The target is acylphosphatase from Alphaproteobacteria.

Target sequence: MQAVRVRIFGQVQGVGYRQWVEVTARANGLTGWVRNRADGSVEAIFQGTVVQVQQIVADCRRGPISARVSHVESEEVSFDPALAASFVRLSTV

Starting nanobody, numbered sequentially along the chain: QVQLQESGGGLVQAGGSLRLSCAASGSTFSDDILGWYRQAPGKEREFVAAIDSGGGTNYADSVKGRFTISRDNAKNTVYLQMNSLKPEDTAVYYCAVLVLDEDIRTYWGQGTQVTVSS

Computed backbone of the complex, before any changes:
């Protein structure tokens, strides 16, 4: 099991990015969360198998059709069972 | 700052039930994940249950089917209904709030003792 935190930069807010992440994560059995940041970026934590986590991180470079991603930052973080219940959309911070 | 206060612990016979409550004060955390952990003497603190902002729950295998976590956001309170208690459930139970602000942080309560006699 792996956990990764990402920040996604570009034209990524107001383009269905969070919904695309949420649908994709749930379809692949990932848990964690996604949110908008006040600086215009999207932030997420993905938890799951190494294969599924690596795949969604790679997919974030493209995102939904309307997004224009410039850069994705990622870092491995500790897996947290408290985040393992579902995949949720959080409020903007 | 979040302050957490557990209640509802006590002594109960095996097979019995208890309901723990944890009231949070300081601020409203509708996005936060609420949880329960426990620590038996000489052991590390272990995960028991969590409930996320959407109502999704996760349980340790040792308590599945016996314990139920729930939340009341209007009261900033999380509950743990513990049924079919066993002596191995004896521990100090800690409420936890995982605050999903800019710095993802966990706040802990003081703990409440649960003792299950055989």
């Amino acid at each position: 099991m792996q956990a990764v935190r990402v920040r996604i930069f570009g034209q990524v807010q107001g383009v269905g990015y969070r919904q695309w992440v949420e649908v994709t994560a749930r379809a692949n059995g990932l848990t964690g969360w996604v949110r908008n940041r006040a600086d215009g970026s999207v932030e997420a934590i993905f938890q799951g198998t190494v294969v599924q986590v690596q795949q969604i991180v790679a997919d974030c470079r493209r995102g939904p059709i309307s997004a224009r991603v410039s850069h994705v930052e990622s870092e491995e973080v500790s897996f947290d069972p408290a985040l393992a219940a579902s995949f949720v959309r959080l409020s903007t911070v | 700052q979040v302050q957490l206060q557990e209640s509802g612990g006590g002594l109960v016979q095996a097979g019995g039930s208890l309901r723990l409550s944890c009231a949070a004060s300081g601020s409203t955390f509708s996005d936060d994940i609420l949880g329960w952990y426990r620590q038996a003497p000489g052991k590390e603190r272990e995960f028991v249950a969590a409930i996320d902002s959407g109502g999704g729950t996760n349980y340790a295998d040792s308590v599945k089917g016996r314990f139920t976590i729930s939340r009341d956001n209007a009261k900033n309170t999380v509950y743990l209904q513990m049924n079919s208690l066993k002596p191995e459930d004896t521990a100090v139970y800690y409420c936890a709030v995982l605050v999903l602000d800019e710095d993802i942080r966990t706040y802990w309560g003081q703990g409440t003792q649960v003792t299950v006699s055989s």

All structures and binding outcomes here are computed predictions, unconfirmed by measurement.

## Trial 1: position 102

Q: In CDR3, binder Glu102 grazes the target's Arg5, Arg35, Arg37 and Val93. Does changing glutamate 102 to valine make the binder less effective?

A: No, it is predicted to be more effective, and valine is kept. It packs against target Val93, suggesting that hydrophobic contact is worth more here than a charge loosely facing arginines.

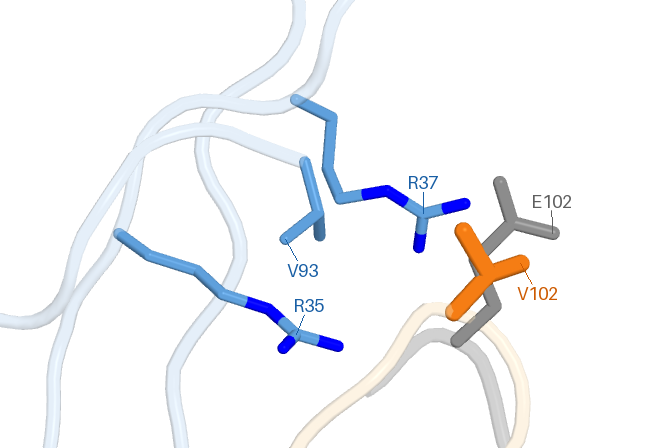
Glutamate 102 (old, gray) to valine (new, orange), with target Arg35, Arg37 and Val93 in blue. Here and below, any dashes link polar atoms that lie close in one sampled model; the text follows the consensus of the predictions, so the two can differ.

## Trial 2: position 102

Q: Binder Val102 rests against target Val93. Does valine 102 to histidine improve recognition?

A: No, predicted recognition worsens sharply, so valine stays. No reliable pose emerges; a larger, polar ring may suit Val93 poorly.

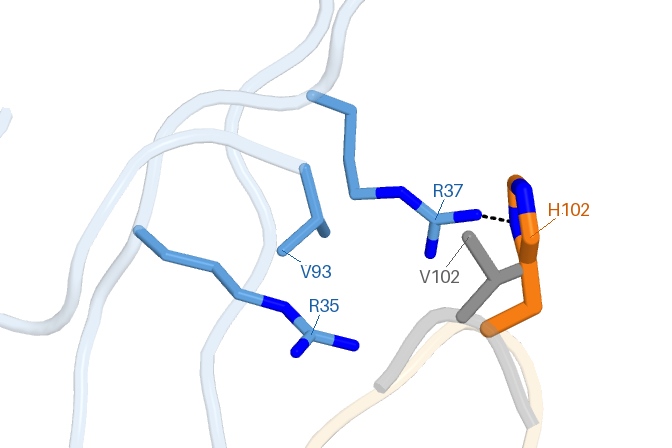
Valine 102 to histidine, with target Arg35, Arg37 and Val93.

## Trial 3: position 100

Q: In CDR3, binder Leu100 touches target Leu90, and its backbone hydrogen-bonds to target Arg35. Does leucine 100 to tyrosine hurt or help?

A: It hurts predicted binding and is dropped. Tyrosine contacts target Trp33 and Leu90, but the backbone bond disappears, as does binder Val102's contact with Val93. Accommodating tyrosine may shift the loop.

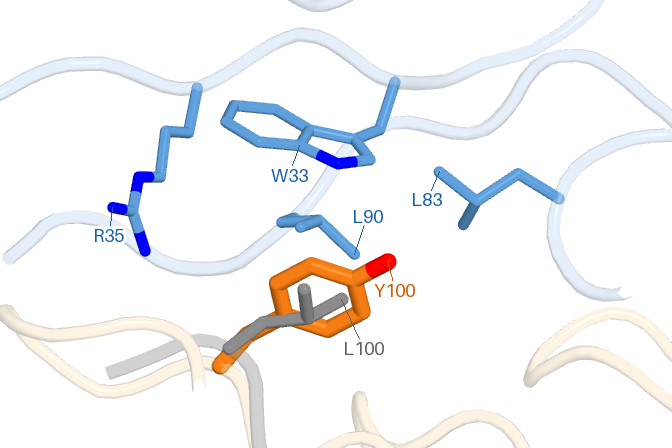
Leucine 100 to tyrosine, with target Trp33, Arg35, Leu83 and Leu90.

## Trial 4: position 102

Q: Binder Val102 still meets target Val93. If I change valine 102 to tyrosine, does binding go down?

A: Yes, it is predicted to drop, so valine stays. Tyrosine lies against target Arg37 instead, perhaps being too long to nestle beside Val93.

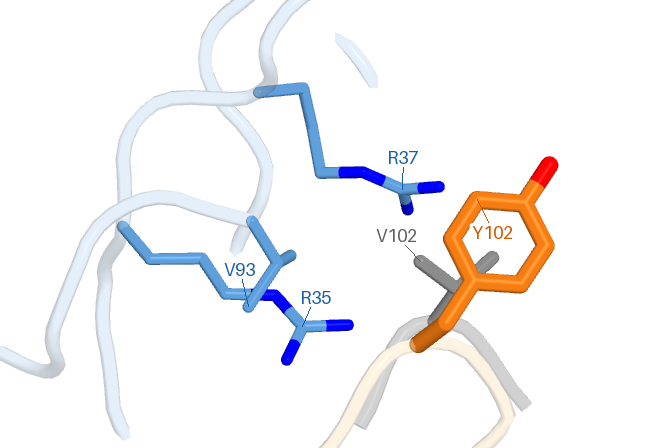
Valine 102 to tyrosine, with target Arg35, Arg37 and Val93.

## Trial 5: positions 100 and 101

Q: Binder Leu100 touches target Leu90, and the backbones of Leu100 and Asp101 bond to target Arg35. Is leucine 100 to phenylalanine with aspartate 101 to threonine better, worse or a tie?

A: Better, by prediction, and both are kept. Phe100 packs against target Trp33, Leu83 and Leu90. The backbones of binder Thr101 and Val102 bond to Arg35, while binder Ile33 loses Leu83. A ring without tyrosine's hydroxyl plausibly suits this hydrophobic patch, though either change could explain the gain.

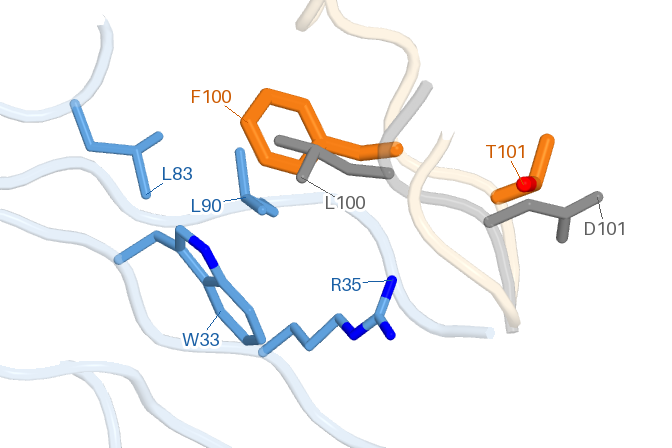
Leucine 100 to phenylalanine and aspartate 101 to threonine, with target Trp33, Arg35, Leu83 and Leu90.

## Trial 6: position 33

Q: In CDR1, binder Ile33 sits against target Ala82. Does isoleucine 33 to tryptophan make the binder less effective?

A: Yes, far less in the prediction, and isoleucine stays. No dependable pose is found, possibly because tryptophan is too bulky here.

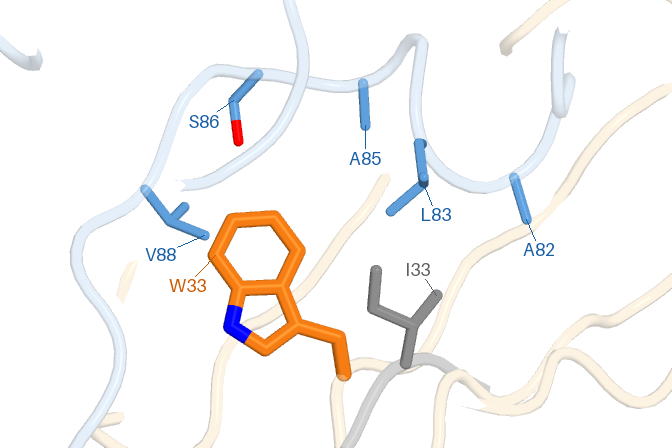
Isoleucine 33 to tryptophan, with target Ala82, Leu83 and Ser86.

## Trial 7: positions 56 and 100

Q: In CDR2, binder Gly56 brushes target Ala85, while Phe100 contacts target Trp33, Leu83 and Leu90. Does glycine 56 to serine with phenylalanine 100 to leucine improve recognition?

A: No, predicted recognition is much worse, and neither is kept. The pose is uncertain. Losing the ring may cost packing, but leucine was tolerated earlier, so serine may also matter.

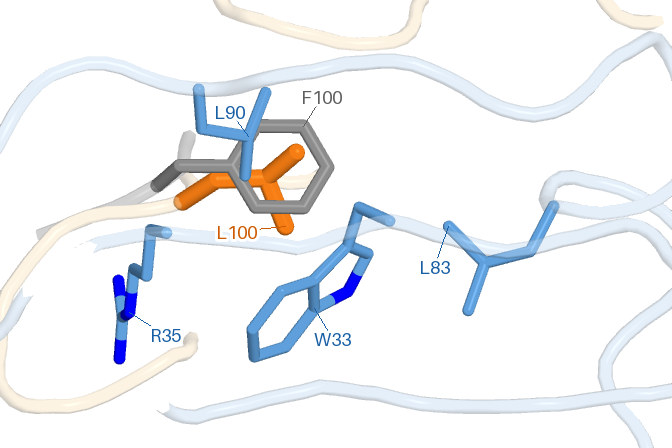
Phenylalanine 100 to leucine, with target Trp33, Arg35, Leu83 and Leu90.

## Trial 8: positions 56 and 98

Q: Binder Gly56 skims target Ala85, and Leu98 in CDR3 meets target Leu83. Does glycine 56 to valine with leucine 98 to aspartate hurt or help?

A: It greatly hurts predicted binding, leaving no trustworthy pose; both are dropped. A charge beside hydrophobic Leu83, near acidic target Asp80, is probably unfavorable, though valine could share the blame.

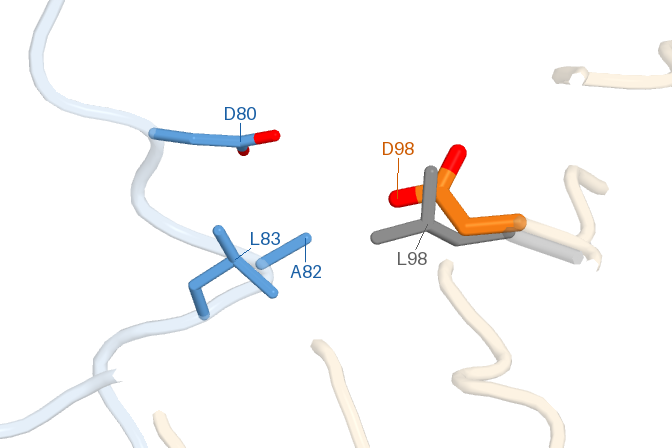
Leucine 98 to aspartate, overlaid on the earlier pose, with target Asp80, Ala82 and Leu83.

## Trial 9: position 56

Q: Binder Gly56 only grazes target Ala85. If I change glycine 56 to threonine alone, does binding go down?

A: Yes, predicted binding drops steeply, so glycine stays. Threonine merely brushes target Ala85 and Ser86, while binder Asp52 loses its hydrogen bond to Ser86 and binder Asn58 loses target Ala84. Branching next to the backbone may distort CDR2.

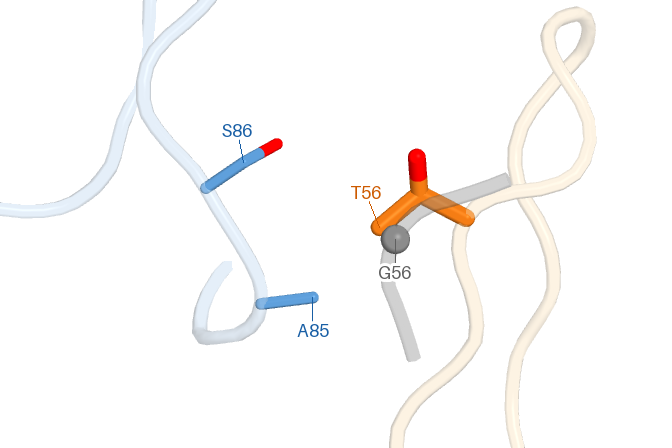
Glycine 56 to threonine, with target Ala85 and Ser86.

## Trial 10: positions 58 and 98

Q: In CDR2, binder Asn58 hydrogen-bonds to target Pro81's backbone and contacts Ala84 and Ala85; binder Leu98 meets target Leu83. Is asparagine 58 to lysine with leucine 98 to threonine better, worse or a tie?

A: Far worse, as modelled, with no reliable pose; both are discarded. Lysine may be too long for that bond, or threonine too short to reach Leu83.

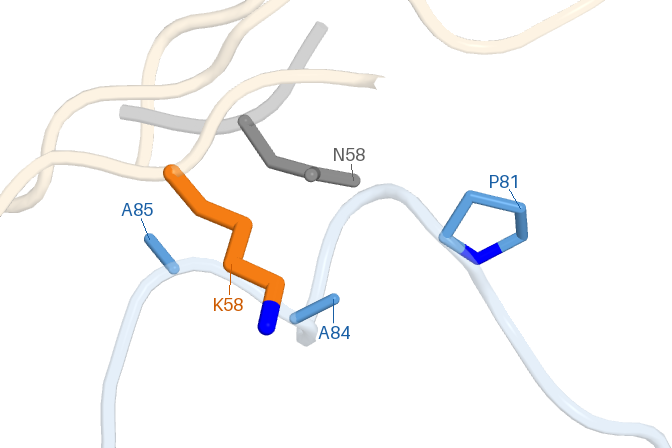
Asparagine 58 to lysine, with target Pro81, Ala84 and Ala85.

## Trial 11: positions 33 and 52

Q: Binder Ile33 touches target Ala82, and Asp52 in CDR2 hydrogen-bonds to target Ser86. Does isoleucine 33 to leucine with aspartate 52 to glutamate make the binder less effective?

A: Yes, it is predicted to be much less effective, and neither is kept. The binder docks differently: Leu33 contacts target Val15 and Gly16, while Glu52 bonds to their backbones and forms a salt bridge with target Arg18. Even conservative changes may spoil the original fit.

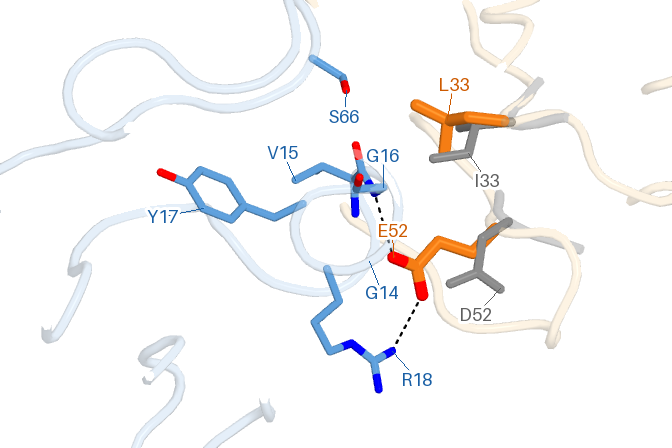
Aspartate 52 to glutamate and isoleucine 33 to leucine, with the earlier binder overlaid and target Val15, Gly16 and Arg18.

## Trial 12: position 106

Q: In CDR3, binder Thr106 has no consistent target contact. Does threonine 106 to arginine improve recognition?

A: Yes, predicted recognition improves, and arginine is kept. It forms a salt bridge with target Asp80, probably because it supplies both reach and positive charge.

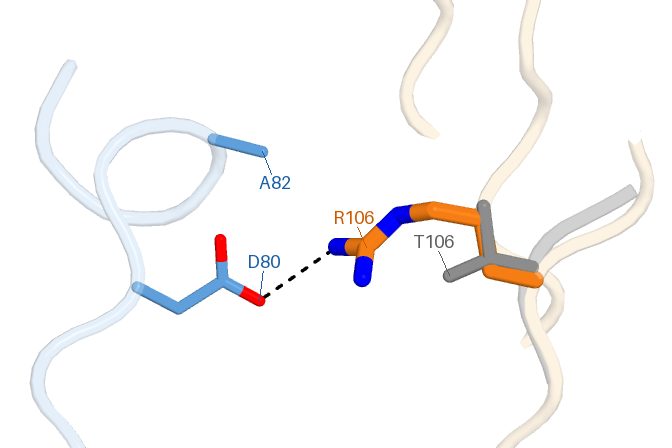
Threonine 106 to arginine, with target Asp80 and Ala82.

## Trial 13: positions 57 and 100

Q: In CDR2, binder Thr57 brushes target Ala85. Binder Phe100 contacts target Trp33, Leu83 and Leu90, its backbone bonding to Arg35. Does threonine 57 to isoleucine with phenylalanine 100 to serine hurt or help?

A: It badly hurts predicted binding, and both are dropped. Ile57 remains peripheral. Ser100 keeps Leu90 and hydrogen-bonds to target Arg35 and Ser91's backbone, and binder Asp52 gains target Val88. However, position 100 loses Trp33 and Leu83, and binder Ile33, Leu98 and Val102 lose their packing. The lost hydrophobic contacts probably outweigh the gains, though neither change is isolated.

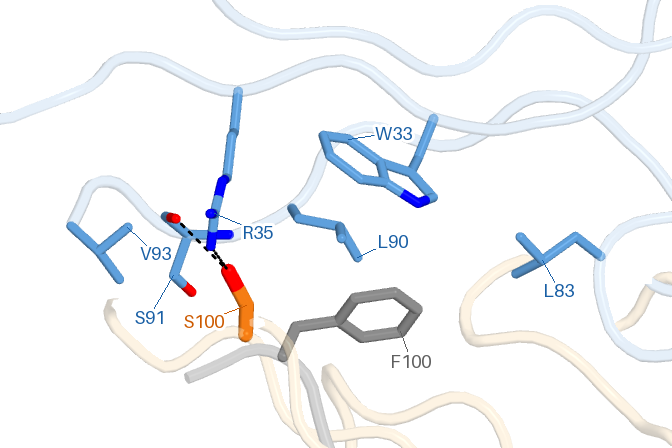
Phenylalanine 100 to serine, with target Trp33, Arg35, Leu83, Leu90 and Ser91.

## Trial 14: positions 52 and 56

Q: Binder Asp52 hydrogen-bonds to target Ser86, and binder Gly56 skims target Ala85. If I introduce aspartate 52 to asparagine and glycine 56 to arginine, does binding go down?

A: No, it is predicted to rise, and both join the best design so far. Asn52 preserves the bond, while Arg56 only grazes target Ala85 and Ser86. These contacts do not explain the gain, but glycine is evidently not essential.

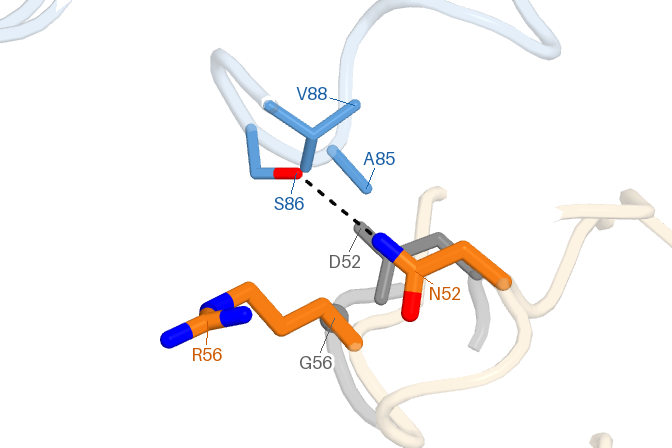
Aspartate 52 to asparagine and glycine 56 to arginine, with target Ala85, Ser86 and Val88.

## Trial 15: positions 100 and 106

Q: Binder Phe100 contacts target Trp33, Leu83 and Leu90, and binder Arg106 pairs with target Asp80. Is phenylalanine 100 to tyrosine with arginine 106 to alanine better, worse or a tie?

A: Far worse, by prediction, with no dependable pose; neither is kept. Alanine cannot form the salt bridge, and tyrosine adds a hydroxyl to a hydrophobic patch. Either could contribute.

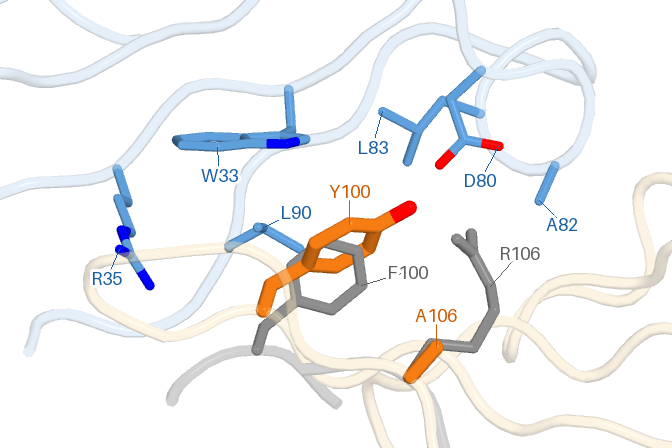
Phenylalanine 100 to tyrosine and arginine 106 to alanine, overlaid on the earlier pose, with target Trp33, Asp80, Leu83 and Leu90.

## Trial 16: positions 31 and 106

Q: In CDR1, binder Asp31 touches target Leu90 and hydrogen-bonds to Ser91, including its backbone. Binder Arg106 pairs with target Asp80. Do aspartate 31 to valine and arginine 106 to histidine make the binder less effective?

A: Yes, far less in the prediction, and both are dropped. Val31 makes no lasting contact, His106 only brushes Asp80, and binder Asn58 loses target Ala84. Removing two polar anchors together probably explains the decline.

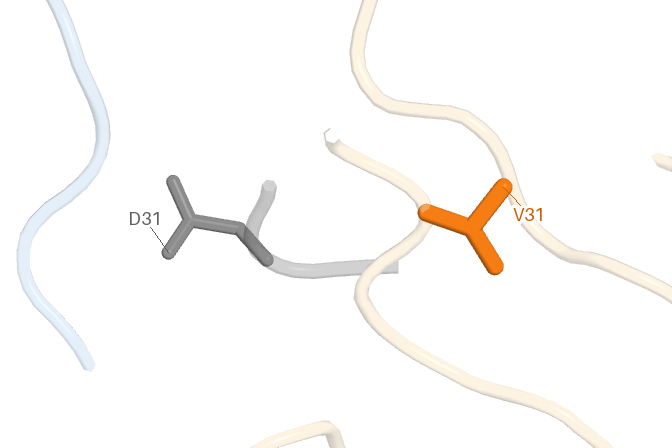
Aspartate 31 to valine, with the earlier binder overlaid on the variant.

## What this target wants

The best design comes from trial 14 and carries Asn52, Arg56, Phe100, Thr101, Val102 and Arg106. It is predicted to bind far better than the start, with a confidently modelled interface.

Final sequence: QVQLQESGGGLVQAGGSLRLSCAASGSTFSDDILGWYRQAPGKEREFVAAINSGGRTNYADSVKGRFTISRDNAKNTVYLQMNSLKPEDTAVYYCAVLVFTVDIRRYWGQGTQVTVSS

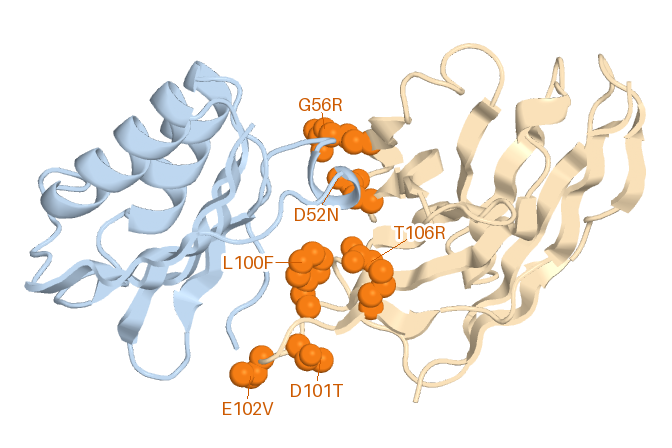
The final complex, with the target pale blue, the binder pale orange and changed side chains as orange spheres.

The predictions favor a hydrophobic CDR3: Phe100 against target Trp33, Leu83 and Leu90, compact Val102 against Val93, Leu98 against Leu83, and Ile104 against Trp33. The backbone at binder positions 101 and 102 holds target Arg35. Binder Ile33 and the untested Phe47 and Ala50 cover target Ala82.

Around this packing, they favor a long, positive side chain at 106 for target Asp80, and short hydrogen-bonding ones elsewhere: Asp31 for target Ser91, Asn52 for Ser86 and Asn58 for Pro81's backbone.

They argue against histidine or tyrosine at binder position 102, tyrosine at 100, tryptophan at 33 and threonine at 56. More tentatively, since these changes come in pairs, they disfavor small polar residues at 98 or 100, longer ones at 52 or 58, and removing the anchors at 31 and 106.